# Antibody Fv design against a Photobacterium DNAase

The target, a DNAase from Photobacterium: MSEITFHVVRAGTPDIHSHLSRLAEAFVSVHDGDADYSDMLDGIHSGEVSVYHLTGDGVDLTLAGEIVDDAYFIWAVCGRGLRPAIAELSRRVSELGLSALTCGTGKPSAARLYRQALGAVTTHTDEHTNGQQTTWHRLEVVHG

The starting Fv, with its heavy chain (HC) and light chain (LC) each numbered sequentially: VH: EVQLVESGGGLVQPKGSLKLSCAASGFTFALNIMNWVRQAPGKGLEWVARIEILLDEYVTYYADSVKDRFTISRDDSQSMLYLQMNNLKTEDTAMYYCVRLKESYWGQGTSVTVSS VL: DIQMTQSPASLSASVGETVTITCRASGNISGLLAWFQQKQGKSPQLLVYNAKKLADGVPSRFSGSGSGTQYSLKINSLQPEDFGSYYCQHMYGVPLTFGGGTKLEIK

Modelled complex:
């Protein structure tokens, strides 16, 4: 049985640059995308935001996230194999006592994927003055 | 209110060992990266060690000056941070602070004196 | 590893004066720099984070500036309670090195 490798990508190492370039796509053409990307970079360098590279079993995915209150907030995710990657992340954050994974997206296709493939619930939608929307999502993690 | 309370300092001979403890309260300890910072008498601040959370596999980092002699560890169930100091040298004489750098919480420090 | 060069090492100034303390990083730290104040016998306290943002409760007479490798802390209209030691620290990966410190004495 193949297993997913959950690799922590360290700030200050050369391999982080390719992962940051990959994650930058999540911020293209969305409300406040440039500012949010800059804030994520600050968090990565300070250590508040962690970067993971998940590989194996059809998964090749980069994820950046941060603990916020009782949940693990996903800043960005890019790559293949979202469902098995999120299952592995959910298991790990449940072991920490967190209750959920959360995220926001300005892309309707990502919102549909989160709802339909992962079972996440849309918690609210922000309408922006430029006509763009951000949908916010929560996926409860199983404790046990 | 966030509190960090260090203990375990004292007088020790060179090549001796000492284990420092830090009791944390007022925040969810298991979810926070922790550090030790020291300050020799009359000198500046020196970062000593960092330990990450379980999600990041408790990875540890050390300043070159203490690498292979000091070991940082944590017990999340008791909200405790530790610093095991082995093969102590006179230049390790300092006030040792338990630090949560996110939002900058510092303990009051515990004093270590390495002298023959 | 990124080294921080802080200057001056000591500084004397009168109440009401404006002083500036500088830190130079040996490599780009992208604004991930904090300034701390340490009063005699006390733990350090955060003044500024991310180069320019004031920590909660810090008087507006303190300000941080800089980018890349050059950073400054400015204290306008110096008050008696501002004497003590000041340190910069970069937050751009480990090791999280500090500047050598600046002792500010009020005349």
């Amino acid at each position: 049985m193949s297993e997913i490798t959950f690799h922590v990508v360290r700030a200050g190492t050369p391999d982080i640059h390719s992962h940051l370039s990959r994650l930058a796509e999540a911020f293209v053409s969305v409300h406040d995308g440039d500012a949010d990307y800059s804030d994520m970079l600050d968090g990565i360098h300070s250590g508040e935001v962690s970067v993971y590279h998940l590989t194996g079993d059809g998964v090749d995915l980069t994820l950046a996230g941060e603990i916020v209150d009782d949940a693990y907030f996903i800043w960005a995710v890019c790559g293949r194999g979202l469902r098995p990657a999120i299952a592995e992340l959910s298991r790990r954050v449940s072991e920490l006592g967190l209750s959920a994974l959360t995220c926001g997206t300005g892309k309707p296709s990502a919102a549909r994927l989160y709802r339909q493939a992962l079972g996440a619930v849309t918690t609210h939608t922000d309408e922006h003055t430029n006509g763009q929307q951000t949908t916010w999502h929560r996926l409860e993690v199983v404790h046990g | 209110e966030v509190q960090l309370v260090e203990s375990g300092g004292g007088l020790v001979q060179p090549k001796g060992s000492l284990k420092l403890s830090c009791a944390a309260s007022g925040f969810t300890f298991a979810l926070n990266i922790m550090n030790w910072v020291r300050q020799a008498p009359g000198k500046g601040l020196e970062w000593v060690a960092r330990i990450e959370i379980l999600l990041d596999e408790y990875v540890t980092y050390y300043a070159d000056s203490v690498k292979d002699r000091f070991t940082i560890s944590r017990d999340d169930s008791q909200s405790m941070l530790y610093l095991q100091m082995n093969n102590l040298k006179t230049e390790d004489t300092a006030m040792y602070y338990c630090v949560r750098l996110k939002e900058s919480y510092w303990g009051q420090g515990t004093s270590v004196t390495v002298s023959s | 590893d990124i080294q921080m060069t802080q200057s001056p090492a000591s500084l004397s100034a009168s109440v009401g004066e404006t002083v500036t303390i500088t830190c130079r990083a040996s490599g780009n730290i992208s604004g991930l720099l904090a300034w701390f104040q340490q009063k005699q016998g006390k733990s350090p306290q955060l003044l500024v984070y991310n180069a320019k943002k004031l920590a909660d409760g810090v008087p507006s007479r303190f300000s941080g500036s800089g980018s890349g490798t050059q950073y400054s802390l400015k204290i306008n209209s110096l008050q008696p309670e501002d004497f003590g030691s000041y340190y910069c620290q970069h937050m751009y990966g480990v090791p999280l090195t500090f500047g050598g410190g600046t002792k500010l004495e009020i005349k």

Every structure and every effect on binding described here is a computed prediction, and none is a measurement.

## Trial 1: HC L31A

HC L31, in CDR-H1, packs against the target's hydrophobic I67, L96 and L98. What happens when it shrinks to alanine?

Result: The edit is predicted to be beneficial and enters the working design. HC A31 still touches target I67 and L98, while HC A30 takes up a contact with target L96 and HC L54 gives one up. Salt bridges form from HC E57 to target R10 and from HC K102 to target E66. The smaller side chain probably lets the neighbouring loops settle more comfortably.

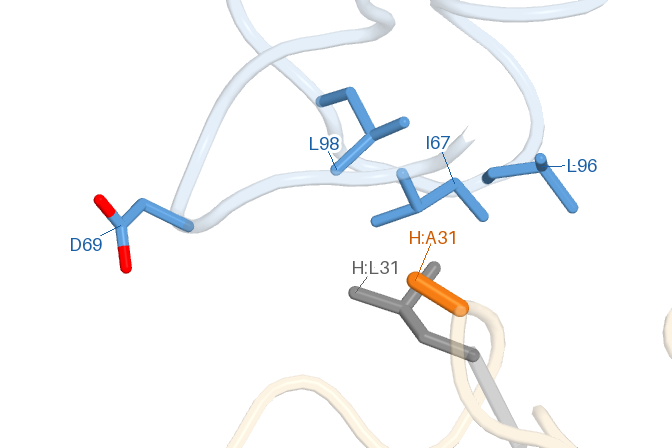
HC L31A near target I67, D69, L96 and L98, with the old side chain gray, the new one orange and target residues blue. Here and below, any dashes link polar atoms that lie close in one sampled model; some don't hold up in repeat predictions, and the text doesn't count them.

## Trial 2: HC I53V and HC V59Y

In CDR-H2, HC I53 rests on target L96 and HC V59 on target R10. How does the design fare with a shorter valine at 53 and a bulkier tyrosine at 59?

Result: The pair is predicted to be highly damaging, and the working design is unchanged. The variant cannot be placed reliably on the target, so its contacts are unknown. Trimming the isoleucine may loosen hydrophobic packing, but this trial cannot separate the edits.

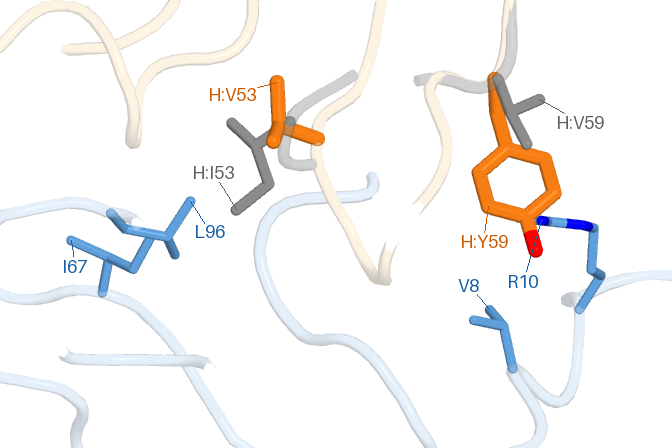
HC I53V and V59Y laid onto the earlier pose, with target V8, R10, I67 and L96.

## Trial 3: HC A30S

HC A30, in CDR-H1, lies against the helical target residue L96. What does adding a hydroxyl group do?

Result: The edit is predicted to be neutral, and alanine stays. HC S30 keeps the packing and adds a hydrogen bond to the backbone of target L96. That bond may only repay the cost of taking the hydroxyl away from water.

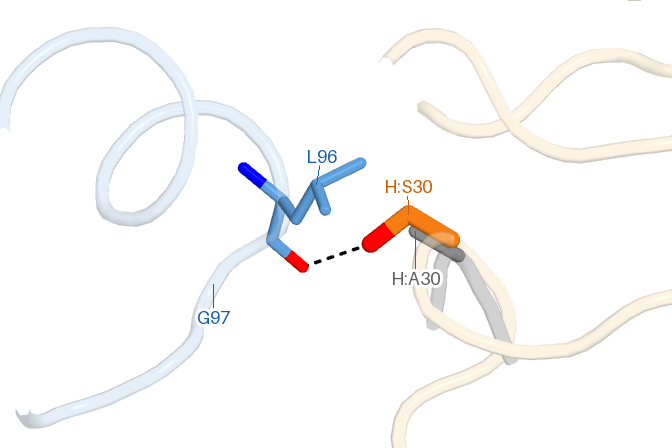
HC A30S beside target L96 and G97.

## Trial 4: HC R50G and LC M91L

HC R50, in CDR-H2, hydrogen-bonds to the backbone of target S46. LC M91, in CDR-L3, only grazes target H45 and S46. What follows from changing them to glycine and leucine?

Result: The predicted effect is strongly negative, so neither edit is kept. No dependable binding arrangement emerges. Glycine removes the arginine's hydrogen-bonding group and could leave a cavity, a plausible cause, although the branched leucine may also contribute.

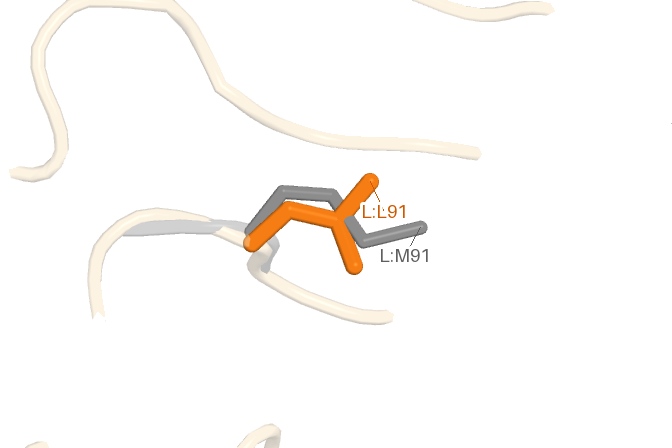
LC M91L laid onto the earlier pose, with no target residue near enough to draw.

## Trial 5: HC L55I and LC Y92E

HC L55, in CDR-H2, nestles among target F6, Y52, Y72, R92 and L96, while LC Y92, in CDR-L3, packs against target H45. How do isoleucine and glutamate compare at these sites?

Result: The modelled interaction gets much weaker, and both edits are dropped. The Fv shifts on the target. HC I55 keeps most of the leucine's partners but meets target R92 through a backbone hydrogen bond, and LC E92 lies against target A11 instead of H45. HC L54 and D56 gain packing, while HC A30, A31 and R50 lose contacts with target L96, L98 and S46, respectively. Either the altered branching or the swap of a ring for a charge could drive the shift.

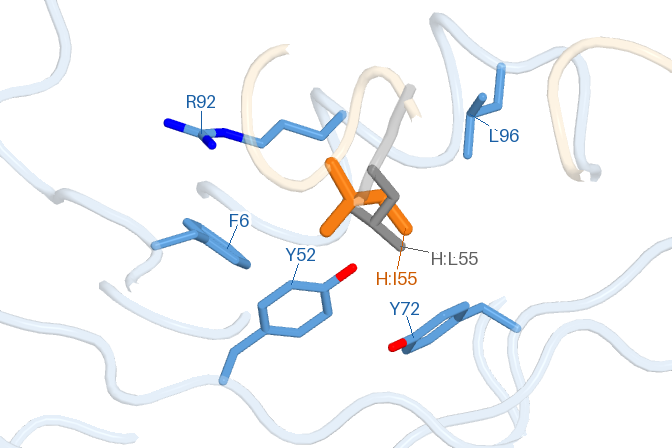
HC L55I among target F6, Y52, Y72, R92 and L96.

## Trial 6: HC E52H and LC M91Q

HC E52, in CDR-H2, forms a salt bridge with target R10, and LC M91 brushes target H45 and S46. What is the effect of histidine at the first position and glutamine at the second?

Result: Together they are predicted to be advantageous, and both join the working design. HC H52 packs against G47 in a target loop, and LC Q91 touches target S46 lightly. LC Y92 gains a backbone-to-backbone hydrogen bond with target S46, while LC G93 loses one with target H45 and HC D56 stops packing on target Y52.

Glycine leaves room for a ring to lie close, which may suit histidine, and HC E57 still pairs with target R10. Neither edit can be credited alone.

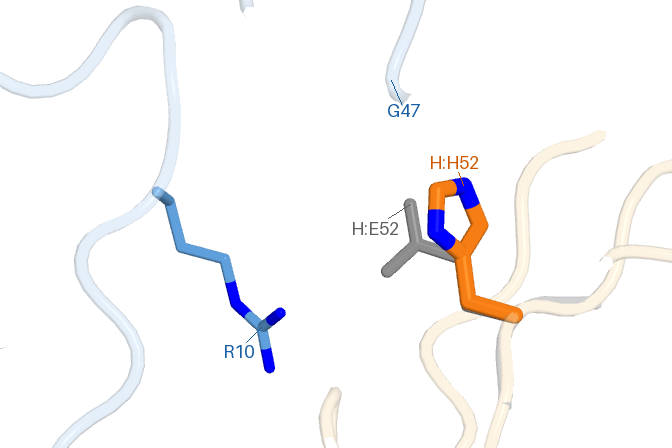
HC E52H with target R10 and G47.

## Trial 7: HC K102W

HC K102, in CDR-H3, makes a salt bridge with target E66 and a hydrogen bond to the backbone of target I67. What happens with tryptophan in its place?

Result: This edit is predicted to be severely deleterious, so lysine remains. The variant has no trustworthy position on the target. A bulky, uncharged ring probably fits poorly where a slender, positive side chain reaches an acid and a backbone carbonyl.

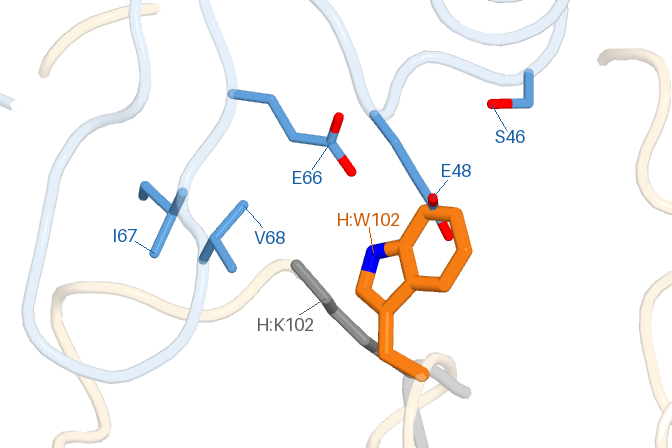
HC K102W laid onto the earlier pose, with target S46, E48, E66, I67 and V68.

## Trial 8: LC Y92A

LC Y92 now packs against and hydrogen-bonds to target H45, and its backbone bonds to that of target S46. How does alanine do here?

Result: The modelled interaction becomes far weaker, and tyrosine is retained. LC A92 makes only glancing contact with target H45. Because the edit stands alone, it suggests that the tyrosine's ring, hydroxyl or both help hold the light chain against this target helix.

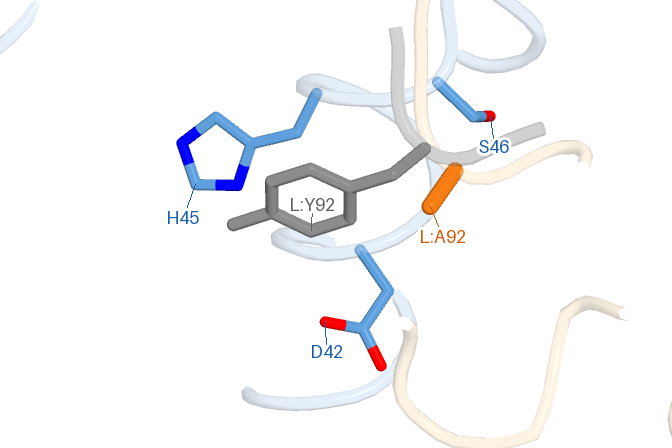
LC Y92A beside target D42, H45 and S46.

## Trial 9: HC H52N and HC L55I

HC H52 lies on target G47, and HC L55 sits among target F6, Y52, Y72, R92 and L96. What comes of pairing asparagine at 52 with isoleucine at 55?

Result: The combination is predicted to be very damaging and is set aside. HC N52 only skims target V8, HC I55 makes the same contacts as in trial 5, and the Fv shifts again. HC L54 and D56 gain packing, but HC A30 leaves target L96, and hydrogen bonds from HC R50 to target S46 and HC D56 to target S50 disappear.

Both shifted variants share HC L55I, which suggests that branching close to the backbone suits this pocket poorly. That edit is never tested alone, however.

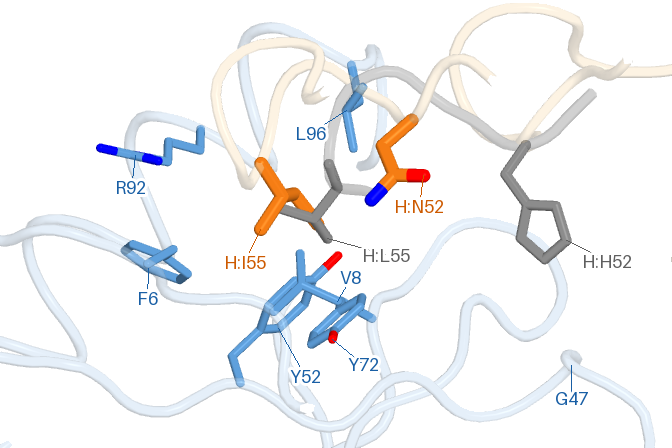
HC H52N and L55I with target F6, V8, G47, Y52, Y72, R92 and L96.

## Trial 10: HC E57Q and HC V59Y

In CDR-H2, HC E57 touches target V8 and forms a salt bridge with target R10, on which HC V59 also rests. What do glutamine at 57 and tyrosine at 59 change?

Result: The pair is predicted to be tolerated, with no clear gain, so the working design stays as it is. HC Q57 keeps target V8 but loses the salt bridge. HC Y59 covers target V8 and R10, and the framework residue HC Y61 hydrogen-bonds to target R10. These gains may offset the lost charge pair.

Tyrosine fitting here points toward HC I53V as the problem in trial 2, though the surrounding sequence differs.

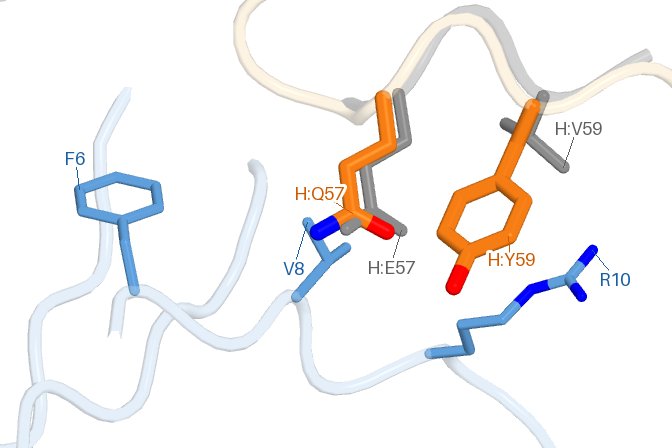
HC E57Q and V59Y near target F6, V8 and R10.

## Trial 11: HC D56I

HC D56, in CDR-H2, hydrogen-bonds to S50 and Y52 on a target strand. What is the effect of a hydrophobic isoleucine?

Result: The predicted effect is sharply negative, and aspartate stays. No convincing complex is obtained. Isoleucine's side chain cannot accept hydrogen bonds, so it would likely leave both target hydroxyls without their partner.

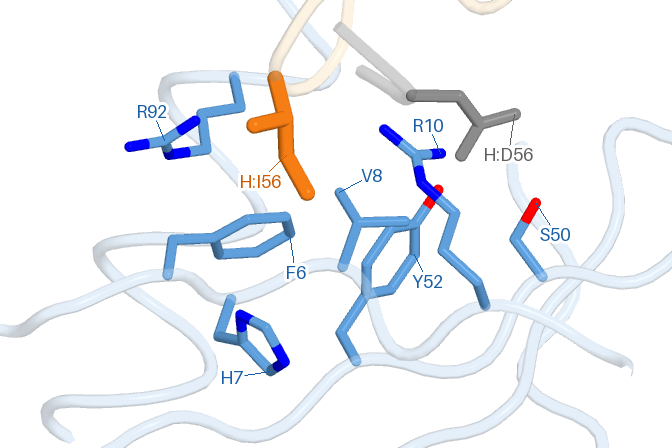
HC D56I laid onto the earlier pose, with target F6, H7, V8, R10, S50, Y52 and R92.

## Trial 12: LC K52D

LC K52, in CDR-L2, has no lasting contact with the target. What does reversing its charge do?

Result: The reversal is predicted to be neutral and is not carried forward. LC D52 makes no consistent contact either, so the position probably lies too far from the target for its charge to matter much.

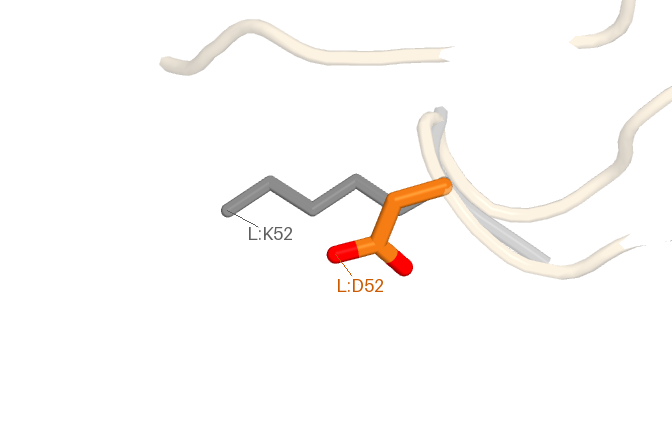
LC K52D, with no target residue near enough to draw.

## Trial 13: HC D56A and LC Y92N

HC D56 bonds to target S50 and Y52, while LC Y92 engages target H45 and S46. How does the design respond to alanine and asparagine, respectively?

Result: These edits are predicted to be strongly deleterious, and the working design keeps both original residues. The variant's placement is too uncertain to read contacts from. Alanine removes the carboxylate and asparagine lacks the aromatic ring, so trials 8 and 11 suggest that either could be responsible.

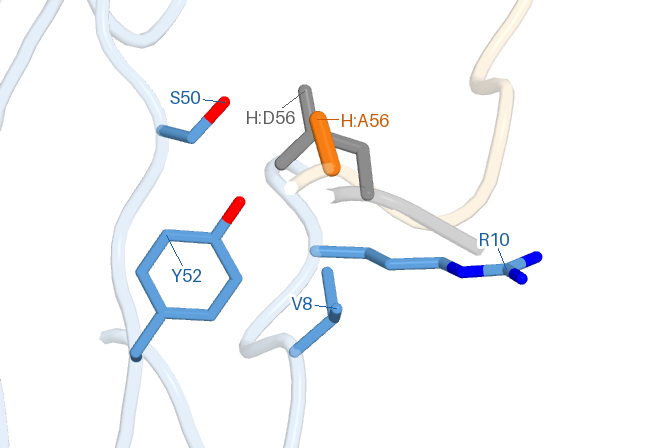
HC D56A with target V8, R10, S50 and Y52.

## Trial 14: LC S30A and LC L32Q

In CDR-L1, LC S30 lightly touches target D42, and LC L32 packs against it. What happens with alanine at 30 and glutamine at 32?

Result: The modelled interaction gets stronger, and both edits are adopted. LC A30 still just reaches target D42, while LC Q32 hydrogen-bonds to target S46. LC Y92 gives up its backbone bond with target S46 but now packs against and hydrogen-bonds to target D42. An amide plausibly suits this polar helix face better than leucine, though the contribution of each edit is unresolved.

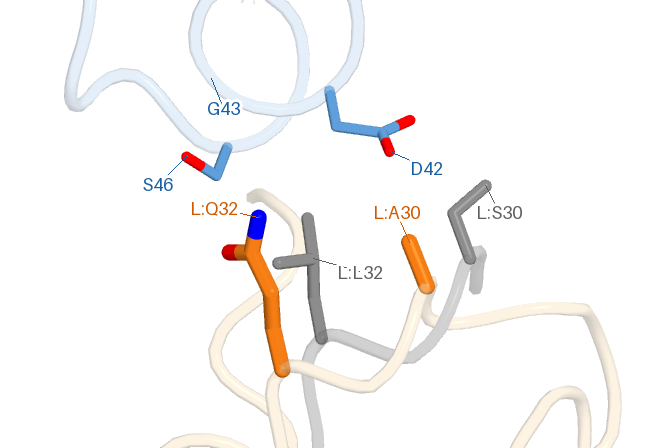
LC S30A and L32Q beside target D42, G43 and S46.

## The final design

The best design overall carries HC L31A and E52H with LC S30A, L32Q and M91Q. Its interface is modelled with confidence, and it is predicted to bind far better than the starting Fv.

Its sequence: VH: EVQLVESGGGLVQPKGSLKLSCAASGFTFAANIMNWVRQAPGKGLEWVARIHILLDEYVTYYADSVKDRFTISRDDSQSMLYLQMNNLKTEDTAMYYCVRLKESYWGQGTSVTVSS VL: DIQMTQSPASLSASVGETVTITCRASGNIAGQLAWFQQKQGKSPQLLVYNAKKLADGVPSRFSGSGSGTQYSLKINSLQPEDFGSYYCQHQYGVPLTFGGGTKLEIK

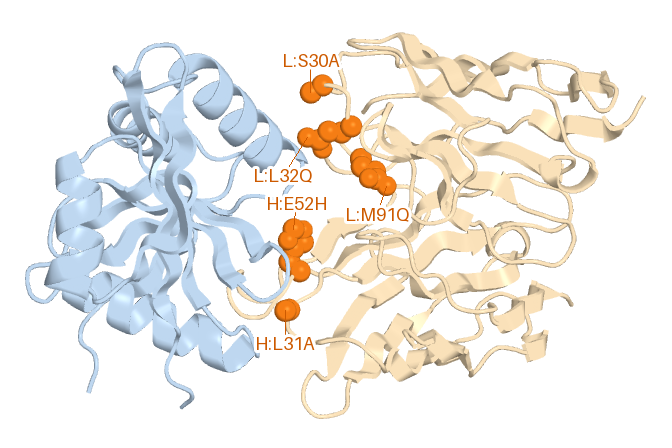
The final complex, with the target pale blue, the binder pale orange and side chains that differ from the start as orange spheres.

## What does this target want from a binder?

On the target's hydrophobic surface, the predictions favor leucine at HC 55, among target F6, Y52, Y72, R92 and L96. They favor small residues nearby: alanine or serine at HC 30 against target L96, and alanine at HC 31 against target L98.

Around that surface, they favor well-placed polar groups: aspartate at HC 56 for target S50 and Y52, and lysine at HC 102 for the backbone of target I67. Along target D42 to G47, they favor tyrosine at LC 92 and, on evidence from paired edits only, arginine at HC 50, histidine at HC 52 and glutamine at LC 32. LC 52 and the HC 57 and 59 pair appear more forgiving.

The predictions argue against replacing the charged side chains at HC 56 and 102 with hydrophobic ones, or removing the ring at LC 92. Less certainly, they also disfavor isoleucine at HC 55, valine at HC 53 and glycine at HC 50.